# Antibody variants against a Variovorax carboxypeptidase regulatory-like domain-containing protein

The target was a carboxypeptidase regulatory-like domain-containing protein from Variovorax, possibly a single domain of it: MSSVQAFIISKNLRRALLVCACAAGAFGAQAQSAMPQWKGEGAVRYVCGGIGSDESNAIRAAMKDHPLALLFARADGAYLADVQVDIKGADGAPSLTWRASGPVCLVDIPAGRYTISATTTGGDAKSQSVTVGGGSKTASFRF

The starting antibody Fv, numbered sequentially along its heavy (H:) and light (L:) chains, was: VH: EVQLQQSGPELVKPGASVKVSCKASGYTFTNPAMYWVKQNHGESLEWIAYINGYLGKIFYNQKFQGKATVTLDKSSSTAFMHLNSLTSEDSAVYYCARHYDYLDFWGQGTLVTVSA VL: QAVVTQESALTTSPGETVTLTCRSSTGIDPFVGFVNWVQEKPDHLFSGLIGVDNNRNPGVPARFSGSLTGDKAVLTITGAQTEDEAIYFCALRDFNVWVFGGGTKLTVL

This is the structural model for those sequences.
């Protein structure tokens, strides 16, 4: 039996929490749409999602405006979540590690050379080298 | 060899329900990336539902919300689609399909005929 | 919801190159969007041609190729043959949603 009903309730609760008017009154309702909260610090920030339709629409709309996007899927195209991500910068570029809560992450990170490692909960690991800068980059991980 | 075998044709009256089965063989049912498709009389195809076994989620085309319910039985490697409250508009051939390692496999189709 | 549009019918001749197009009303994002091409032959015989990342399914002739440019996906048949007469559907997956095009009936004369 699918947990679709529980997932739908959870997504609605997340939307209600994101519409926390007391915290975001100065920016208007659109700033609190379905986009999940950005995380990270300093020059490196990330946001992950792409499980529900509202999250997917928000991430799709934002992808062209960010320097790096990551996708985690199997060879059959099925999206994965809870992927452990490790970005290591070269030559003074920053590094960051996080667990991707959804199959797509947008990453705001300075221009530079990076090695991106992704590990599934099943232990499958893949690495890619990416040069960030000169436009939006994508890195797709197939397991 | 991967194969998808669907249950046989159904002839039912308006208001009835049907349950279409899709049994997979030739692989383990550990990561079903499967979908259900309706082929209308005019050859058009409509996506009904997509099963992502890795996320543990089943996604429905909004048009079929409330009409179709998809379930999985991993022990028998079988997916099911339940169609309720049938009308003549639901008469169609229904397919299950899946991706496996870049490949796209289709069942043979199940004809559902709703006749007063 | 996205609407996926294909040519309703095309006619070609043996040996000619023909292109079939698939457009989405919301665009096709080459990173998160997957485009599949499926062939339907008589008696509802469906076969996958082009799968994830424009990979050709095993056993599909090399004359079939897929590409994605801007807001459209293209299926190219280089040197069409009489057995290629069929209905061709594109299917767009955008995240966890699939949308089929209306299908292109290809006639090879």
């Amino acid at each position: 039996m699918s947990s679709v009903q529980a997932f739908i309730i959870s997504k609605n609760l997340r939307r209600a929490l994101l519409v926390c008017a007391c915290a975001a009154g100065a920016f208007g309702a659109q700033a609190q749409s379905a986009m999940p909260q950005w995380k990270g610090e300093g020059a490196v920030r990330y946001v992950c999602g792409g499980i529900g339709s509202d999250e997917s629409n928000a991430i799709r709309a934002a992808m062209k405006d960010h320097p790096l996007a990551l996708l985690f899927a199997r060879a059959d195209g099925a999206y994965l979540a809870d992927v452990q991500v490790d970005i290591k910068g070269a030559d003074g570029a920053p590094s960051l590690t996080w667990r991707a809560s959804g199959p797509v992450c947008l990453v705001d990170i300075p221009a530079g050379r990076y090695t991106i490692s992704a590990t599934t909960t099943g232990g499958d690991a893949k690495s890619q080298s990416v040069t960030v800068g000169g436009g939006s980059k994508t890195a797709s991980f197939r397991f | 060899e991967v194969q998808l075998q669907q249950s046989g044709p159904e002839l039912v009256k308006p208001g009835a329900s049907v349950k279409v089965s899709c049994k997979a063989s030739g692989y383990t049912f550990t990561n079903p990336a499967m979908y259900w498709v309706k082929q209308n009389h005019g050859e058009s195809l409509e996506w009904i539902a997509y099963i992502n076994g890795y996320l543990g989620k089943i996604f429905y085309n909004q048009k079929f919300q409330g009409k179709a319910t998809v379930t999985l039985d991993k022990s028998s490697s079988t997916a099911f689609m339940h169609l309720n409250s049938l009308t003549s508009e639901d008469s169609a051939v229904y397919y299950c399909a899946r991706h496996y390692d870049y490949l796209d496999f289709w069942g043979q189709g199940t004809l559902v005929t709703v006749s007063a | 919801q996205a609407v996926v549009t294909q040519e309703s019918a095309l006619t070609t001749s043996p040996g000619e190159t023909v292109t079939l197009t698939c457009r989405s009303s919301t665009g096709i994002d080459p990173f998160v969007g997957f485009v599949n091409w499926v062939q339907e032959k008589p008696d509802h015989l469906f076969s996958g041609l082009i799968g994830v990342d424009n990979n050709r399914n095993p056993g599909v002739p090399a004359r079939f190729s897929g590409s994605l440019t801007g807001d459209k996906a293209v299926l190219t048949i280089t040197g069409a043959q009489t057995e290629d007469e069929a209905i061709y559907f594109c299917a767009l997956r955008d995240f966890n949603v699939w949308v089929f095009g209306g299908g292109t009936k290809l006639t090879v004369l």

All structures and binding effects described here were computed rather than measured.

## 1. L:F31→Y

The first mutation added a hydroxyl to L:F31 in CDR-L1, whose ring lay against target residues M63, A69, L70, L71, T138 and S140 (target residues carry no prefix). It was predicted to diminish binding greatly, and the starting design remained the reference.

The variant could not be placed reliably on the target. The original site was largely nonpolar, and probably offered a hydroxyl too little room or no suitable partner.

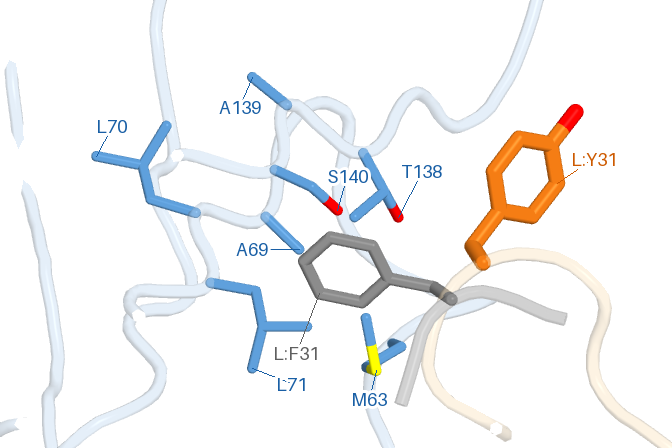
L:F31→Y beside M63, A69, L70, L71 and T138, with the old side chain gray, the new one orange and target residues blue. Throughout, dashed lines are the polar contacts of just the one model drawn; the text follows the consensus of the predictions, so the two can differ.

## 2. L:F95→V

Valine replaced L:F95 in CDR-L3, which touched G50, S56, R60, Y79 and V104 and hydrogen-bonded to Y79 through its backbone. Predicted binding diminished sharply, so phenylalanine stayed.

No dependable model of the complex emerged. A short, branched side chain presumably could not span the surface that the ring had covered.

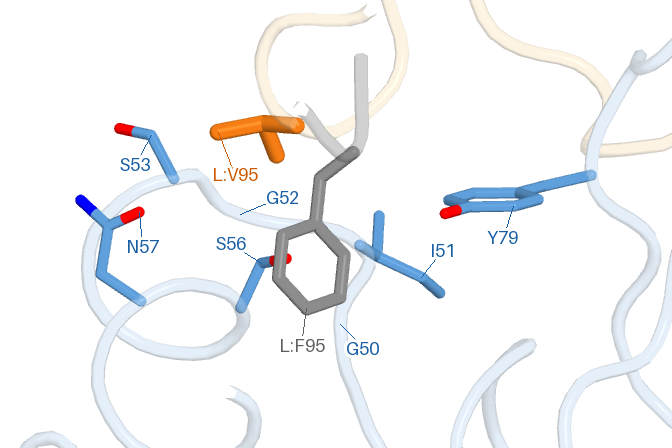
L:F95→V with target residues including G50, I51, S56 and Y79.

## 3. H:N31→D

H:N31 in CDR-H1, which had no consistent contact with the target, became aspartate. The mutation was predicted to diminish binding severely and was dropped.

The binding mode became uncertain, and the contacts did not explain why. Since the two side chains are nearly alike in shape, the added negative charge may have been responsible.

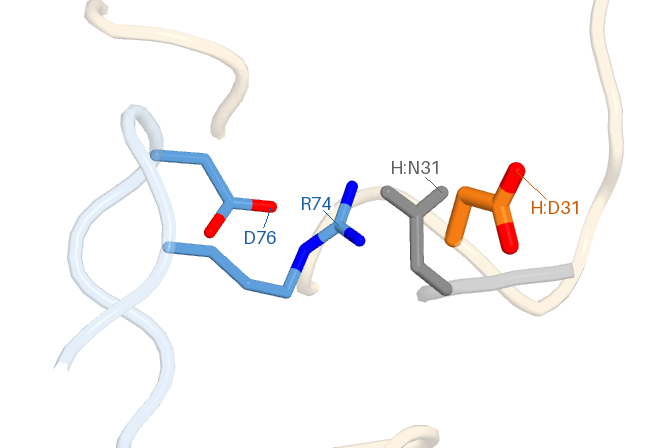
H:N31→D with target residues R74 and D76.

## 4. L:F34→S

In CDR-L1, serine replaced L:F34, whose ring rested on G77, Y79 and R142. This was predicted to boost binding greatly, and the variant became the reference.

L:S34 made no lasting contact, and the hydrogen bond from H:Y54 to R74 disappeared, so the contacts alone did not account for the gain. Removing the ring may have eased crowding among the side chains that surrounded it in this particular design.

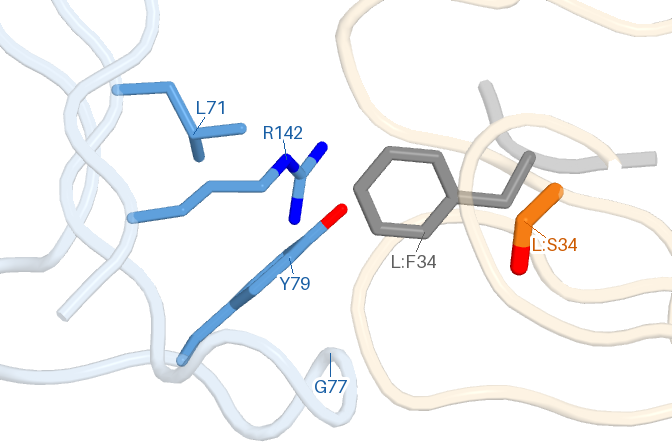
L:F34→S with target residues L71, G77, Y79 and R142.

## 5. H:K57→R

H:K57 in CDR-H2 lay against I51 in the new reference and was exchanged for arginine, preserving the charge. Modelled binding diminished, and lysine was retained.

Arginine still touched I51, and H:Y54 regained its hydrogen bond to R74. Neither observation explained the loss, although the broad guanidinium group may have suited a nonpolar neighbour less well than lysine's slender chain.

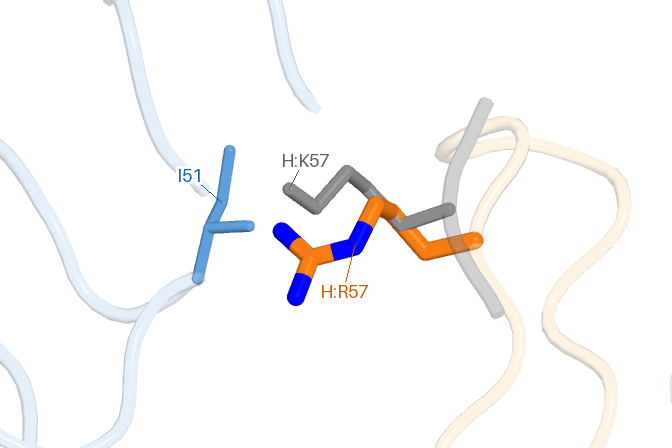
H:K57→R next to target residue I51.

## 6. L:V52→L and L:F95→L

This variant put leucine at both L:V52 in CDR-L2, which only grazed A75, D76, G77 and R142, and L:F95, which now contacted G50, S56 and R60. Together the mutations were predicted to diminish binding greatly, and neither was kept.

L:L52 settled against R142, and L:L95 against S56 and Y79. Elsewhere, L:V32 and L:D94 gained packing with R60, and the bond from H:Y54 to R74 returned. Loss of the aromatic ring was a plausible cause, given variant 2, but the two mutations were not tested separately.

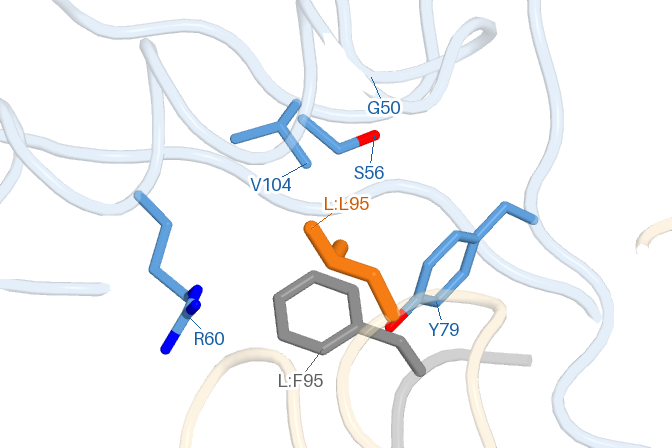
L:F95→L with target residues G50, S56, R60, Y79 and V104.

## 7. L:R93→H

L:R93 in CDR-L3 hydrogen-bonded to the backbone of G77 and leaned on Y79. Changing it to histidine diminished predicted binding steeply, leaving the reference as it was.

Histidine merely brushed G77, apparently unable to reproduce either interaction. Other contacts appeared: L:V32 met M63, while L:F95 reached V104 and recovered its backbone hydrogen bond to Y79. These evidently did not compensate.

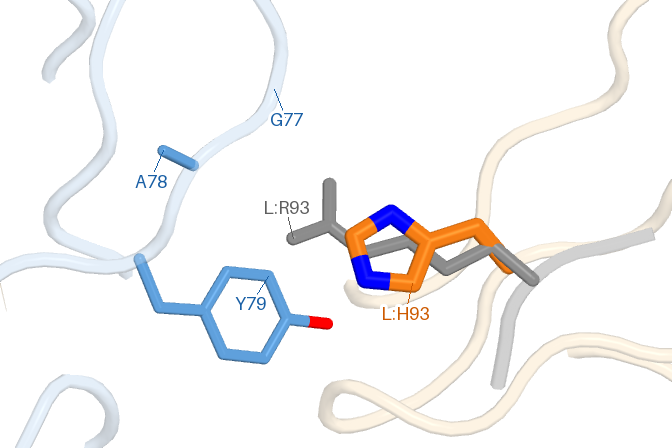
L:R93→H beside target residues G77, A78 and Y79.

## 8. H:Y102→L

Leucine took the place of H:Y102, a CDR-H3 residue resting on A75. Binding was predicted to diminish greatly, and the mutation was discarded.

The complex had no well-defined arrangement. The flat tyrosine ring may have covered A75 or supported its own loop in a way that a branched side chain could not.

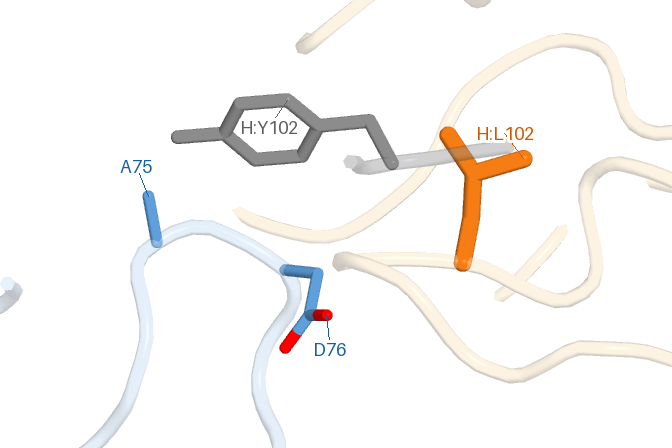
H:Y102→L, overlaid on the reference pose, near target residues A75 and D76.

## 9. L:F95→Q

L:F95, still lying across G50, S56 and R60, was mutated to glutamine. Computed binding diminished markedly, so the reference stood.

No trustworthy placement was found for this flexible, polar substitute. Taken with the valine and leucine variants, the result suggested that the site favored a broad aromatic face.

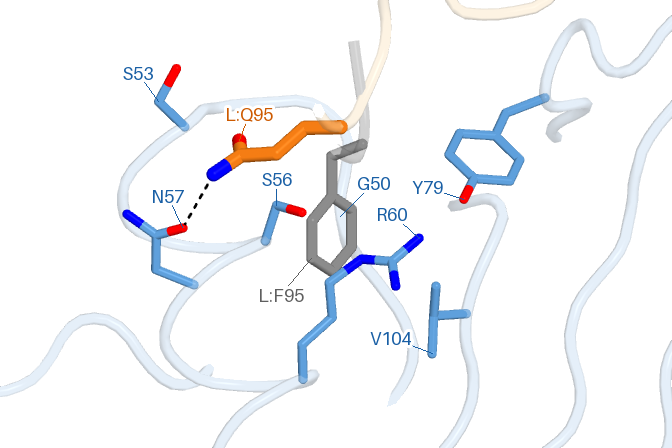
L:F95→Q among target residues including G50, S56, R60, Y79 and V104.

## 10. H:D104→T and L:R93→F

Threonine replaced H:D104 in CDR-H3, which had no stable target contact, and phenylalanine replaced L:R93, which bonded to the G77 backbone and touched Y79. The pair was predicted to boost binding, and both mutations entered the reference.

L:F93 gave up the hydrogen bond but stayed against Y79, while H:T104 did not engage the target. L:V32 gained M63, and L:F95 gained V104 and the backbone bond to Y79. Those same gains had accompanied histidine in variant 7, so they were insufficient by themselves. Preserved packing on Y79 may have mattered, but neither mutation could be credited alone.

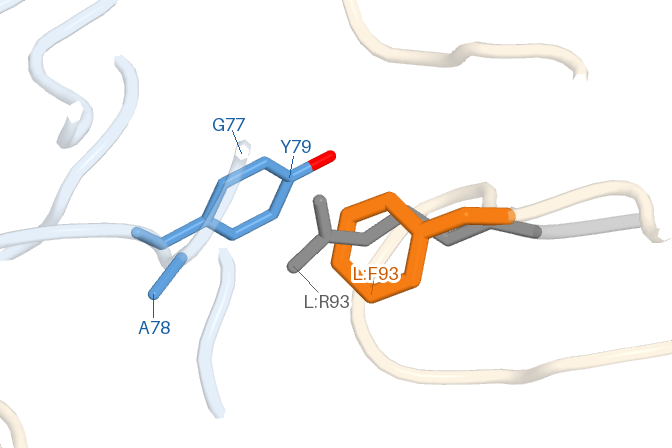
L:R93→F beside target residues G77, A78 and Y79.

## 11. H:L103→A

H:L103, another CDR-H3 residue without a persistent target contact, was shortened to alanine. The change boosted predicted binding and was carried forward.

Alanine made no such contact either, leaving the result without a direct explanation. A smaller side chain might have let the loop or the paired variable domains settle more favorably.

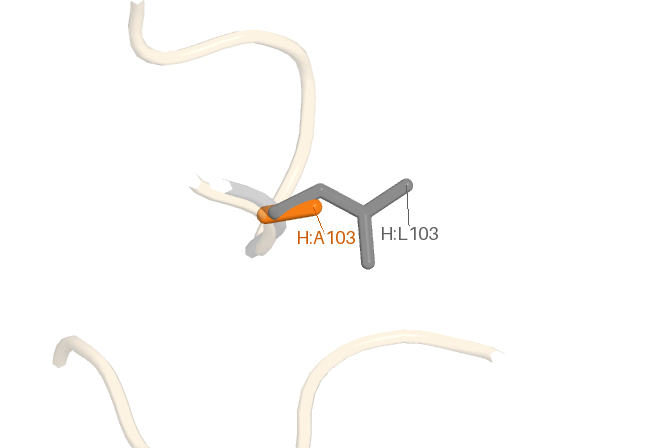
H:L103→A, with no target residue near enough to be drawn.

## 12. H:N52→F

H:N52 in CDR-H2, hydrogen-bonded to the backbone of Y79, became phenylalanine. This was predicted to diminish binding drastically, and asparagine remained.

The variant lacked a credible bound orientation. A phenyl ring cannot supply that hydrogen bond, and its bulk probably fitted poorly so close to the target's main chain.

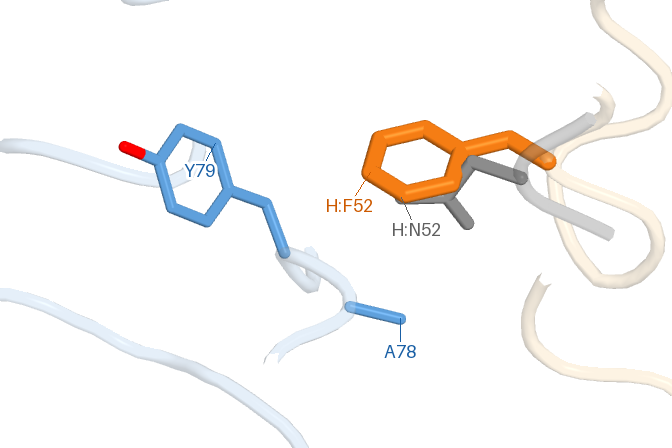
H:N52→F, overlaid on the reference pose, near target residues A78 and Y79.

## 13. H:H99→Y and L:S34→F

H:H99 in CDR-H3, which touched D76, became tyrosine, while L:S34, with no regular contact, reverted to phenylalanine. Predicted binding was essentially unchanged, and the pair was not adopted.

H:Y99 kept the contact with D76, and L:F34 lay against G77. Either ring seemed able to serve beside D76, although opposing effects of the mutations could have cancelled.

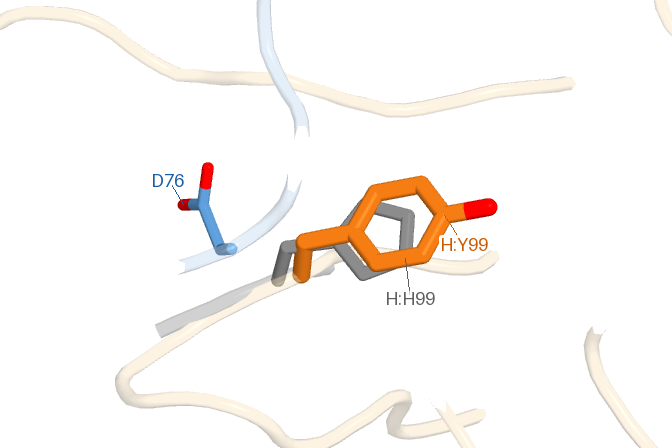
H:H99→Y next to target residue D76.

## 14. L:S34→F

Here the reversion was made alone, again replacing a serine that did not engage the target. It left modelled binding about the same, and serine stayed.

Both L:F34 and L:V52 gained contact with G77. The result implied that H:H99→Y had also been roughly neutral, and that the large advantage of serine in variant 4 depended on its surroundings. Perhaps the ring was a burden only alongside L:R93, which also contacted G77, although CDR-H3 had changed in the meantime too.

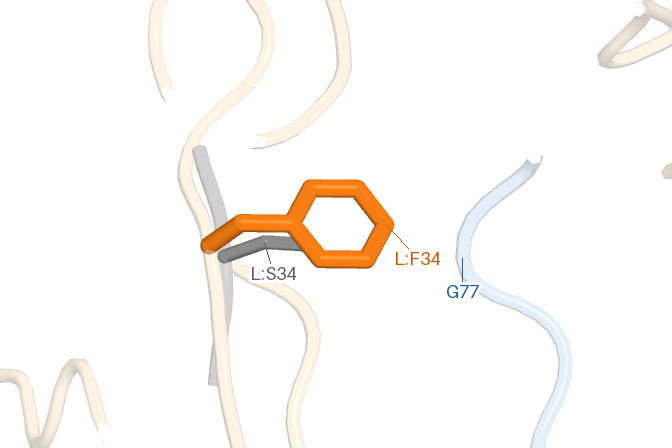
L:S34→F next to target residue G77.

## The final design and the target's preferences

The best design was variant 11, which combined H:L103→A, H:D104→T, L:F34→S and L:R93→F. Its interface was modelled with confidence, and the mutations together were predicted to boost binding greatly over the start.

Its sequence was: VH: EVQLQQSGPELVKPGASVKVSCKASGYTFTNPAMYWVKQNHGESLEWIAYINGYLGKIFYNQKFQGKATVTLDKSSSTAFMHLNSLTSEDSAVYYCARHYDYATFWGQGTLVTVSA VL: QAVVTQESALTTSPGETVTLTCRSSTGIDPFVGSVNWVQEKPDHLFSGLIGVDNNRNPGVPARFSGSLTGDKAVLTITGAQTEDEAIYFCALFDFNVWVFGGGTKLTVL

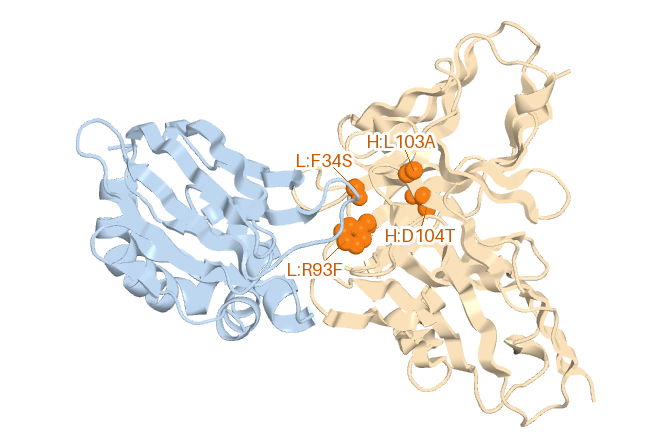
The whole final complex, with the target pale blue, the binder pale orange and side chains that differ from the start as orange spheres.

The predictions favored phenylalanine at L:31, against M63, A69, L70, L71 and T138, and at L:95, against G50, S56, R60 and V104. Target residue Y79 was a focus of recognition, hydrogen-bonding with H:N52 and the backbones of L:V32 and L:F95. Near it, a small polar side chain suited H:52, and the better designs kept L:93 in contact with Y79. Lysine was preferred to arginine at H:57, beside I51. Salt bridges from L:D53 to R142 and L:D94 to R60, and packing by H:Y54, H:L55 and H:F59, also supported the modelled interface, though these residues were never varied.

The predictions also favored alanine at H:103 and the pairing of H:T104 with L:F93, a setting in which L:34 accepted either serine or phenylalanine. They argued against a hydroxyl on L:F31, nonaromatic replacements for L:F95, histidine at L:93, a bulky ring at H:52, aspartate at H:31 and leucine at H:102.